The target was the bleomycin resistance protein: MSITKPILRIFDYDKAIEFYINWLGFKTDWEHKPEGVPVYIQISMRDVVLYLSEHHGDASPGSHIAIDDFSELRDYHAHLIAKKYKYNRPGLEVPEWNDRAITMTVHDPFGNRLTFSEELKR

The starting design was an 84-residue minibinder: MDLELTLSDDFEVLSVFRDVLVFKGKRLVYLRVTVREKSSGEEAMIFATLDLDTGKIIEQAVSLPPGAKNLMSKKDYVVRMVDN

The two are predicted to dock like this:
């Protein structure tokens, strides 16, 4: 079974940690952060695994990651709002393509986006 | 100048990322290699960086999964600078 690990472009280690770790609740699995060398980090949350890279050859900014079947999304959203992260205050939306789902989109400091969705059972 | 990785037979290469770049005013050769131990299937990532102005390897590191700190040691790989 294959595992997908998208590589997202970052430009600043501290801002990436503030957004992905401190706010969104990802954990750092490992990091390579020597002085004077582009940072490369593996982070994860639940079954979502991402790489974050300062290397221009790894990724361009502007990636959009869709994370479907994100259970308890409404509770997660409430947790994020309660943390009062300075640069994002996302809403919960019902998408046009599925009136039985909720979605939440967040924007990182580098032009990347993550959209979490959960299908509501009726 | 370039970087050469020699890897023990216990491991296989899954991917190689190599680039020459300018980063924070330094000319670098940047090498990142994902490897897998054949016996366990566990993966590791080897990093190496060569400073092209000094000809010195300024960084070598291995990133290991949590709980696998003994997966790879200095005996399992060698990185060296090579002249072209």
């Amino acid at each position: 079974m294959s595992i997908t690990k998208p590589i997202l472009r970052i430009f600043d280690y501290d801002k990436a940690i503030e957004f992905y770790i401190n706010w969104l609740g990802f954990k750092t699995d490992w990091e390579h952060k020597p002085e004077g060398v582009p940072v490369y980090i593996q982070i994860s949350m639940r079954d979502v695994v991402l790489y974050l890279s300062e290397h221009h050859g790894d990724a361009s900014p502007g990636s959009h990651i869709a994370i479907d079947d994100f259970s308890e999304l409404r509770d997660y959203h409430a947790h994020l709002i309660a943390k009062k992260y300075k640069y994002n205050r996302p809403g919960l939306e019902v998408p046009e393509w599925n009136d039985r789902a909720i979605t939440m989109t967040v924007h990182d400091p580098f032009g990347n986006r993550l959209t979490f969705s959960e299908e509501l059972k009726r | 100048m370039d970087l050469e990785l020699t890897l023990s037979d216990d491991f296989e290469v899954l991917s190689v990322f190599r680039d020459v770049l300018v980063f924070k005013g330094k000319r670098l050769v940047y090498l990142r290699v994902t490897v897998r131990e054949k016996s366990s299937g566990e993966e590791a990532m080897i990093f190496a960086t060569l400073d092209l102005d000094t000809g010195k390897i300024i960084e070598q590191a291995v990133s290991l999964p949590p709980g696998a700190k003994n997966l790879m040691s200095k005996k399992d790989y060698v990185v060296r600078m090579v002249d072209n």

The site combined target strands carrying the aromatic W30, H32, Y40 and Y51 with loops spanning K33 to P38 and E54 to D58. The binder met it with its own strands. Binder M45 and F47 lay on the aromatic patch, F23, Y30 and T49 gathered around target V37, and F17, D19 and L21 faced target H55. Binder R32 formed a salt bridge with target D58.

Each candidate was made from, and compared with, the best design so far, called the template. However plausible they seem, all structures and binding effects here were computed, not measured.

## Candidate 1: E42K and P65A

Together, E42K and P65A left computed binding about the same. Binder position 42, on strand 4, made no lasting target contact with either charge. The loop residue A65 only grazed target W30, and binder E59 gained a contact with target H32. The starting design remained the template.

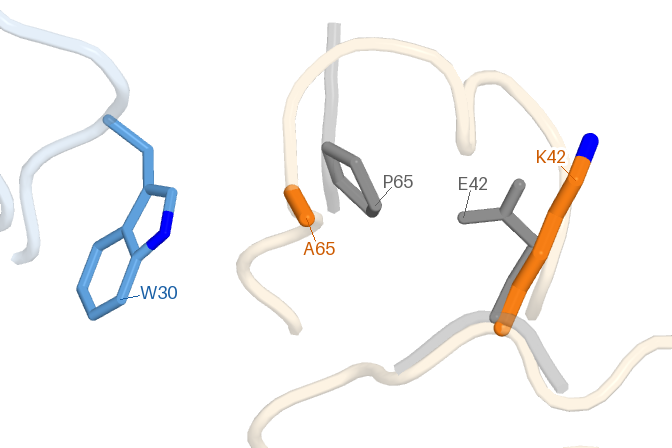
E42K and P65A with target W30, showing old side chains in gray, new ones in orange and the target in blue. These views use one predicted model apiece and draw its polar contacts as dashes; the text counts only contacts that most of the models share.

## Candidate 2: M81E

M81E made no appreciable difference to computed binding and was not kept. At this strand 6 position, neither the hydrophobic methionine nor the charged glutamate engaged the target.

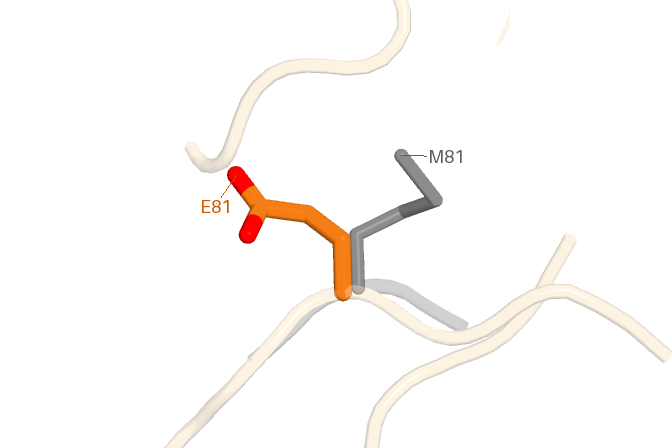
M81E, with no target residue near enough to draw.

## Candidate 3: K56E

With K56E, computed binding held level. The charge reversal fell on a strand 5 residue that had no stable target contact before or after, and the template stayed as it was.

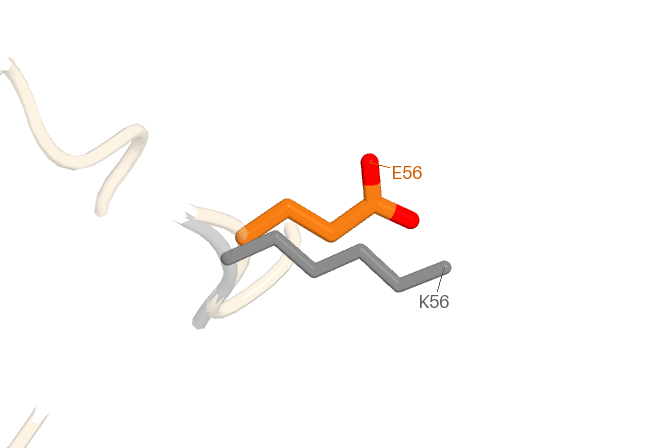
K56E, with no target residue in range.

## Candidate 4: E37D

E37D left computed binding essentially unchanged and was set aside. It shortened an acidic side chain on strand 3, outside the interface. Elsewhere, binder E59 picked up target H32, while binder L21 lost target H56.

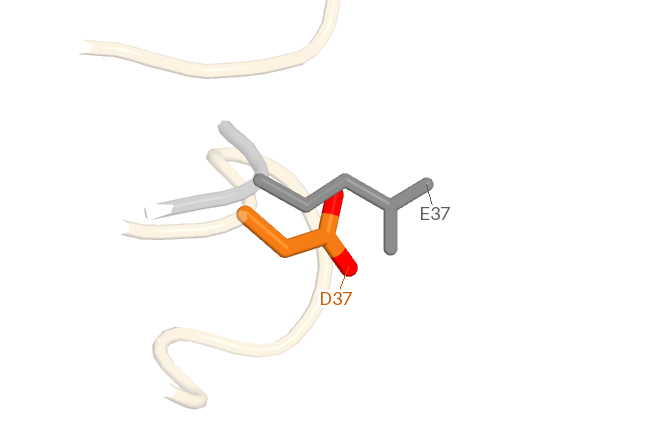
E37D, with no target residue close by.

## Candidate 5: K26R and E59H

When K26R and E59H were combined, computed binding went up. On strand 3, K26 had made no lasting contact, whereas R26 hydrogen-bonded to the backbone of target E35. On strand 5, H59 kept the glutamate's contact with target P34 and added H32. Binder D19 also gained a hydrogen bond to target H56, and binder I58 met target V37.

Arginine is well suited to bonding with backbone carbonyls, and a histidine ring offers a flat packing surface, so either substitution could have helped. Both entered the template.

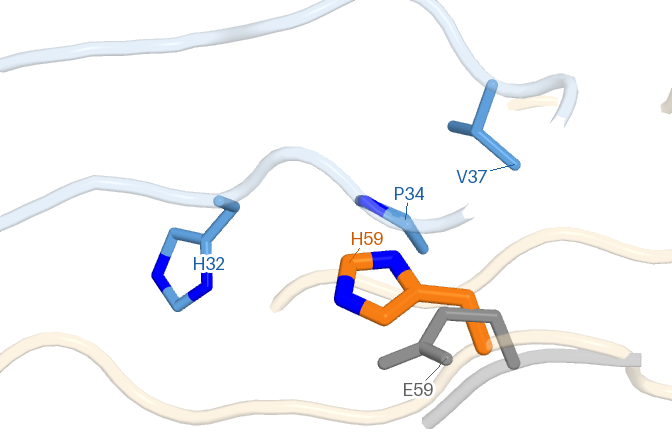
E59H with target H32, P34 and V37.

## Candidate 6: E42K

E42K, now tried alone, did not shift computed binding appreciably. Binder position 42 again had no steady partner on the target, and the glutamate stayed.

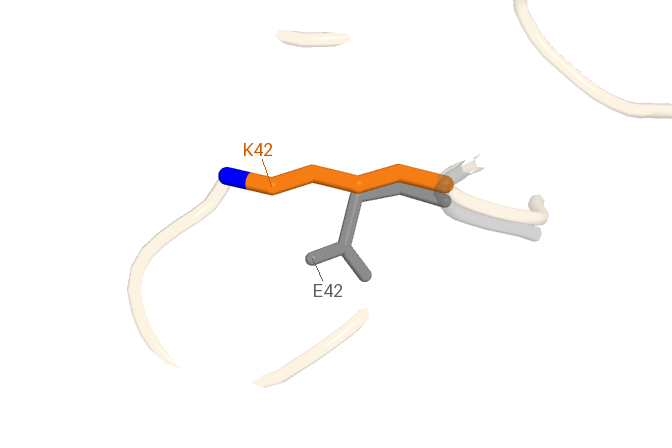
E42K, with no target residue near enough to show.

## Candidate 7: S63P and P65A

After S63P and P65A, computed binding stayed about where it was. On strand 5, S63 had touched target W30 and H32 and hydrogen-bonded to the latter. Proline, which has no hydroxyl, lost that bond but kept the packing and added target E31. Binder A65 brushed target D29 and W30, and binder I58 left target V37. The gains and losses may have cancelled, and neither substitution was kept.

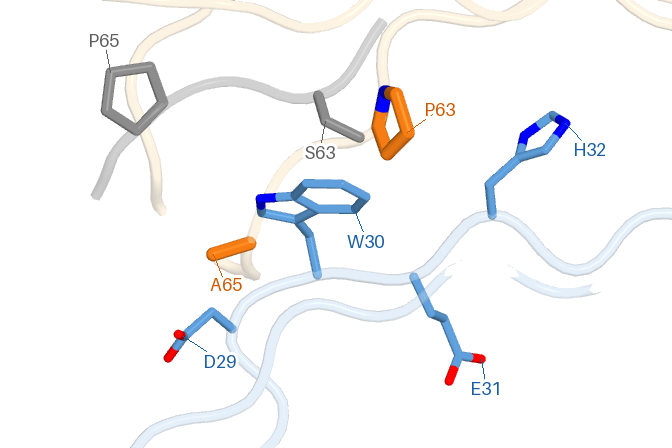
S63P and P65A with target D29, W30, E31 and H32.

## Candidate 8: F47I

F47I sent computed binding down sharply. From strand 4, F47 had nestled against target W30, H32 and Y40, and the smaller, branched isoleucine probably could not replace a flat ring among those aromatics. The candidate could not be placed reliably on the target, so its contacts were unknown. F47 stayed.

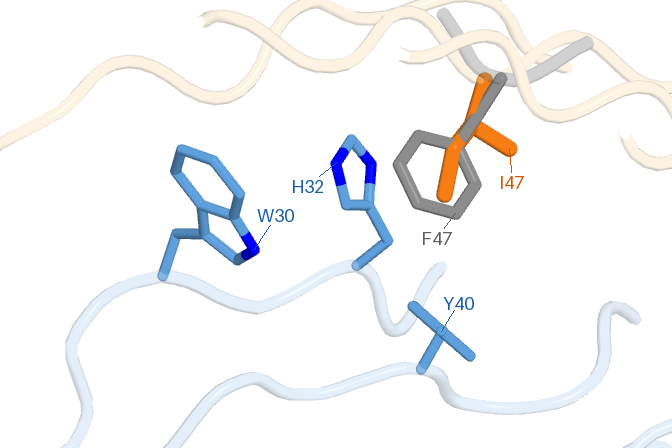
F47I with target W30, H32 and Y40.

## Candidate 9: H59I

H59I sent computed binding up sharply. H59 had rested against target H32 and P34, yet I59 made no steady target contact, so its own contacts did not explain the gain.

Its neighbors changed, however. Binder I58 moved from target V37 to P34, and binder Q60 formed hydrogen bonds to target H32 and the backbone of E31. Farther off, binder M45 lost target W30 and Y51. Isoleucine favors strand geometry and may have settled strand 5 in a better position. I59 joined R26 in the template.

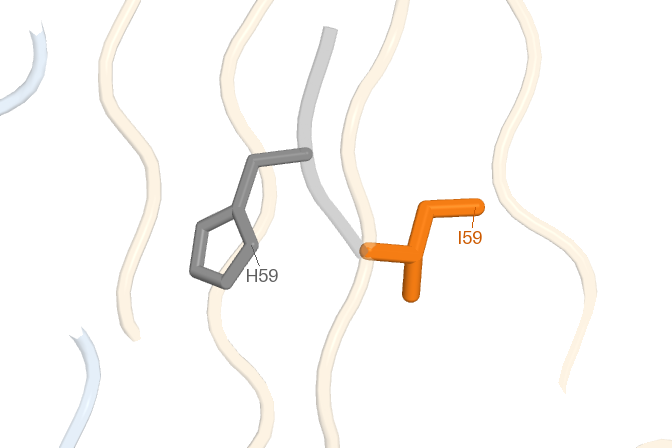
H59I, with the old binder laid onto the new pose and no target residue close enough to draw.

## Candidate 10: L21H and F23H

With L21H and F23H, computed binding went far down. On strand 2, L21 had touched target H55, and F23 had covered target G36, V37, P38 and E54. No dependable binding arrangement emerged for the candidate. The more polar histidines probably replaced this hydrophobic packing poorly, though the loss could not be assigned to either alone. Both were discarded.

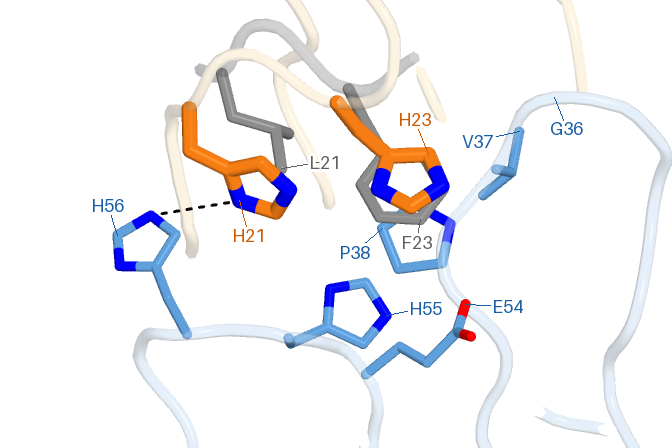
L21H and F23H with target G36 to P38 and E54 to H56.

## Candidate 11: R32S

R32S brought computed binding down steeply and was dropped. From strand 3, R32 had lain against target Y40 and paired with target D58. Serine has neither the reach nor the charge for those roles, which may be why the candidate's position on the target became uncertain.

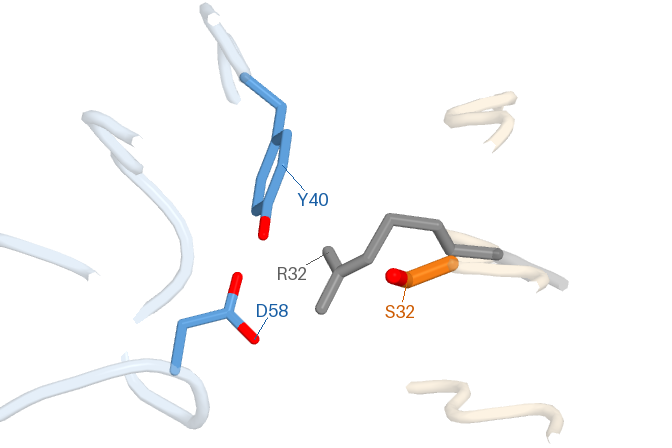
R32S laid onto the earlier design's pose, with target Y40 and D58.

## Candidate 12: P65A

With P65A alone, computed binding went up. Neither proline nor alanine at this loop position made a stable target contact, so the contacts offered no explanation, although a less constrained backbone might have helped the loop settle. The substitution had shown no benefit in candidates 1 and 7, but there it had companions and earlier templates. A65 was carried forward with R26 and I59.

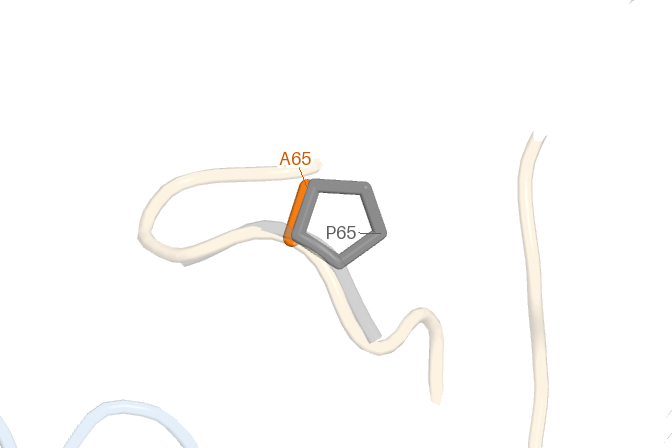
P65A, with no target residue within drawing range.

## Candidate 13: R32V

R32V drove computed binding far down, leaving no trustworthy model of the complex. Valine suits a strand but, like serine, is short and uncharged. Both results suggested that the position needed arginine's reach to target Y40, its salt bridge to target D58, or both. R32 stayed.

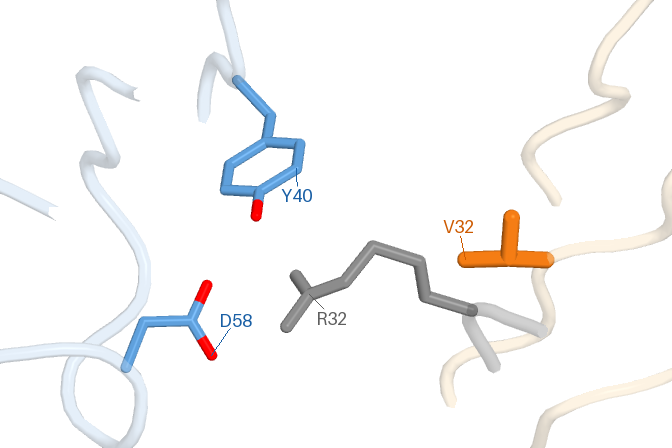
R32V with target Y40 and D58.

## Candidate 14: F17Y and P66N

F17Y and P66N together took computed binding down. On strand 2, Y17 kept the phenylalanine's contacts with target H55 and G57 and added a hydrogen bond to the G57 backbone. In the binder's loop, N66 lost the proline's contact with target D29. Binder D19 and L21 both let go of target H55, although L21 gained target P38 and binder Y30 bonded to H55.

The new hydrogen bonds apparently did not repay the losses. Neither substitution was tested alone, and neither was kept.

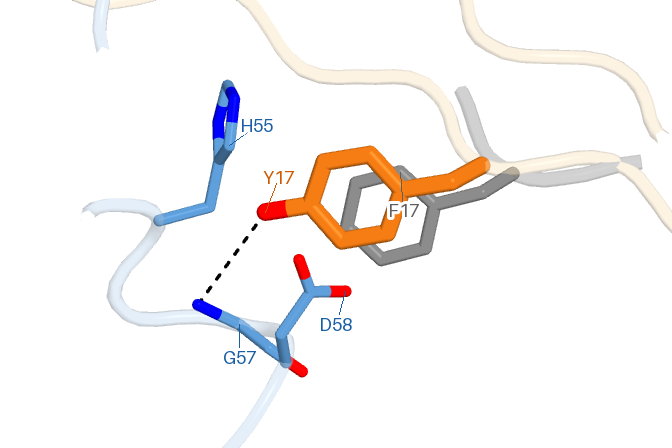
F17Y with target H55, G57 and D58.

## Candidate 15: D19L and T49H

Pairing D19L with T49H pushed computed binding down by a large margin. On strand 2, D19 had hydrogen-bonded to target H55 and H56, whereas the nonpolar L19 merely touched target G57. On strand 4, H49 kept the threonine's contact with target V37, added target H32 and bonded to H55.

The effects spread. Binder L21, R26 and Y30 gained contacts with target H56, G36 and D58, respectively, but binder F17 lost target H55, and binder L28 and Y30 lost target V37. The missing aspartate bonds or crowding by the larger H49 could have been responsible. The template was unchanged.

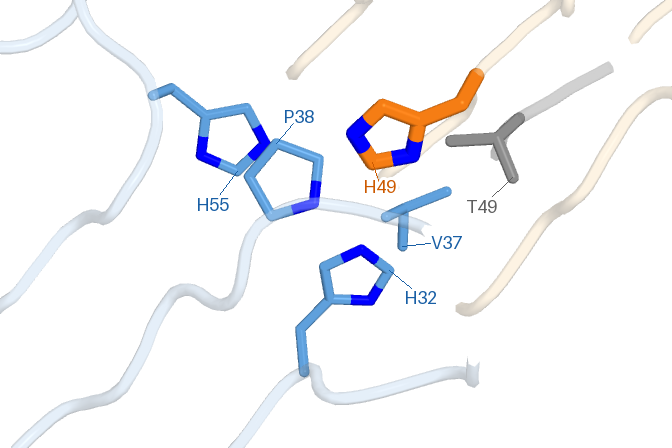
T49H with target H32, V37, P38 and H55.

## Candidate 16: F47L

With F47L, computed binding went down heavily, and the binder had no clear placement. Leucine, like isoleucine, preserved hydrophobicity but removed the ring, suggesting that target W30, H32 and Y40 called for an aromatic partner. F47 was retained.

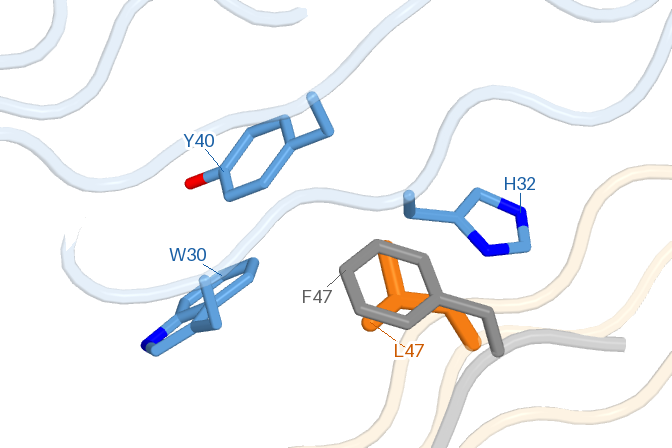
F47L with target W30, H32 and Y40.

## Candidate 17: Y30F

Y30F moved computed binding down and was not adopted. On strand 3, Y30 had spanned target V37, P38 and H55. F30 kept only H55, and binder L28 also lost V37. The hydroxyl had shown no hydrogen bond to the target in the template, so it may have served by adding reach or positioning the ring.

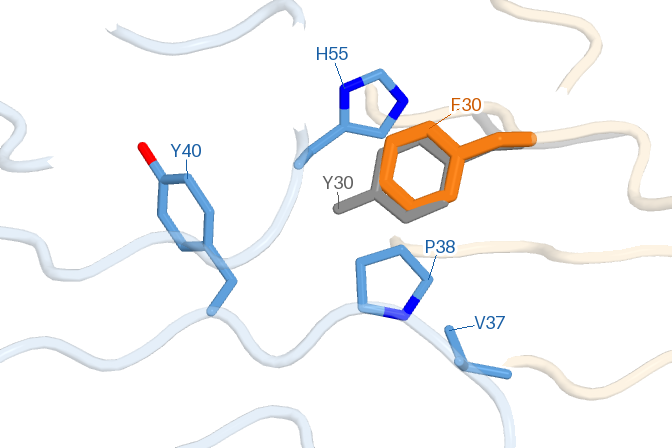
Y30F with target V37, P38, Y40 and H55.

## Candidate 18: D19T

After D19T, computed binding was much the same. Threonine kept the packing and hydrogen bond with target H55 but lost the bond to H56, while binder F17 gained target D58. A small polar side chain thus seemed sufficient here, even without a charge. The template kept D19.

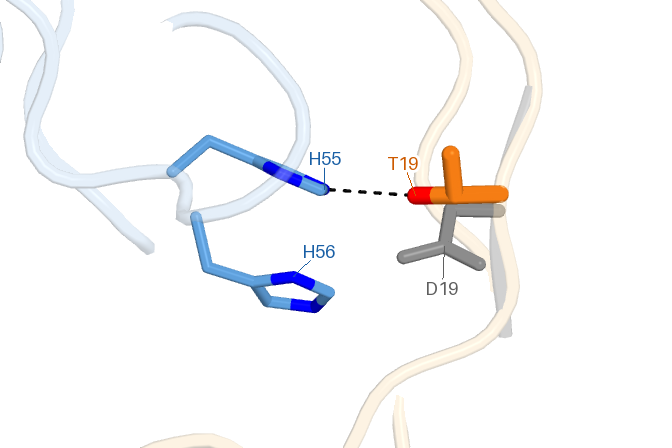
D19T with target H55 and H56.

## Candidate 19: Y30T

Y30T pulled computed binding down and was rejected. The short threonine lost target V37 and P38 and only skimmed H55. Binder L21 gained target H56, but binder L28 lost V37, and binder S63 and L64 lost their backbone hydrogen bonds to target W30 and Q42. As with Y30F, the whole tyrosine seemed necessary to bridge the target's loops.

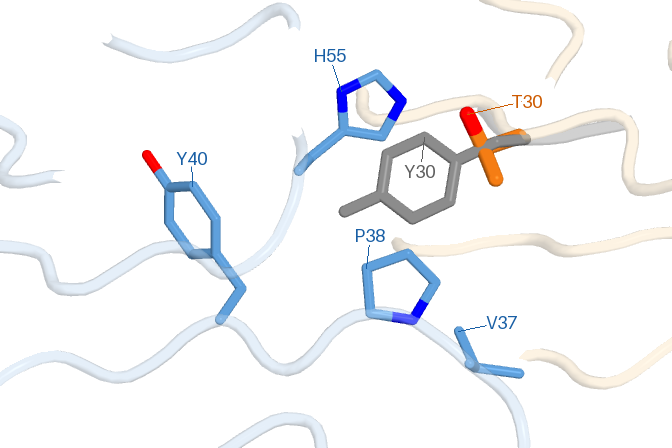
Y30T with target V37, P38, Y40 and H55.

## The final template

Candidate 12 was the best design overall. It carried K26R, E59I (by way of histidine) and P65A, and its computed binding was far above that of the start, with a confidently modelled interface.

Its sequence was: MDLELTLSDDFEVLSVFRDVLVFKGRRLVYLRVTVREKSSGEEAMIFATLDLDTGKIIIQAVSLAPGAKNLMSKKDYVVRMVDN

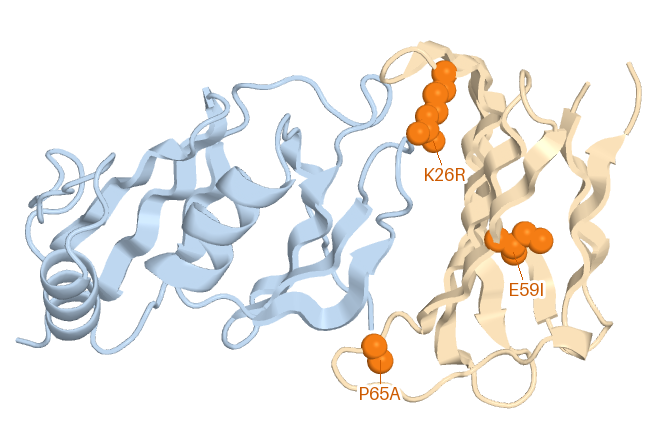
The final complex, with the target in pale blue, the binder in pale orange and side chains that differ from the start as orange spheres.

## What the target favored

The predictions favored keeping an aromatic ring at binder position 47 against target W30, H32 and Y40, an arginine at 32 for target Y40 and D58, and a tyrosine at 30 spanning target V37, P38 and H55. They also favored a small hydrogen-bonding residue at binder position 19 and, on the evidence of a paired change, hydrophobic residues at 21 and 23.

Computed gains came from around this core. Isoleucine at binder position 59 and alanine at 65 appeared to act indirectly, in a stretch where binder Q60, S63 and L64 hydrogen-bonded to the target's strands. Binder R26 reached the backbone of target E35, though its contribution was never isolated.

Charge changes away from the interface brought no predicted benefit. The predictions argued against aliphatic replacements for binder F47, short neutral ones for R32 and any trimming of Y30, as well as the pairs L21H with F23H, F17Y with P66N, and D19L with T49H.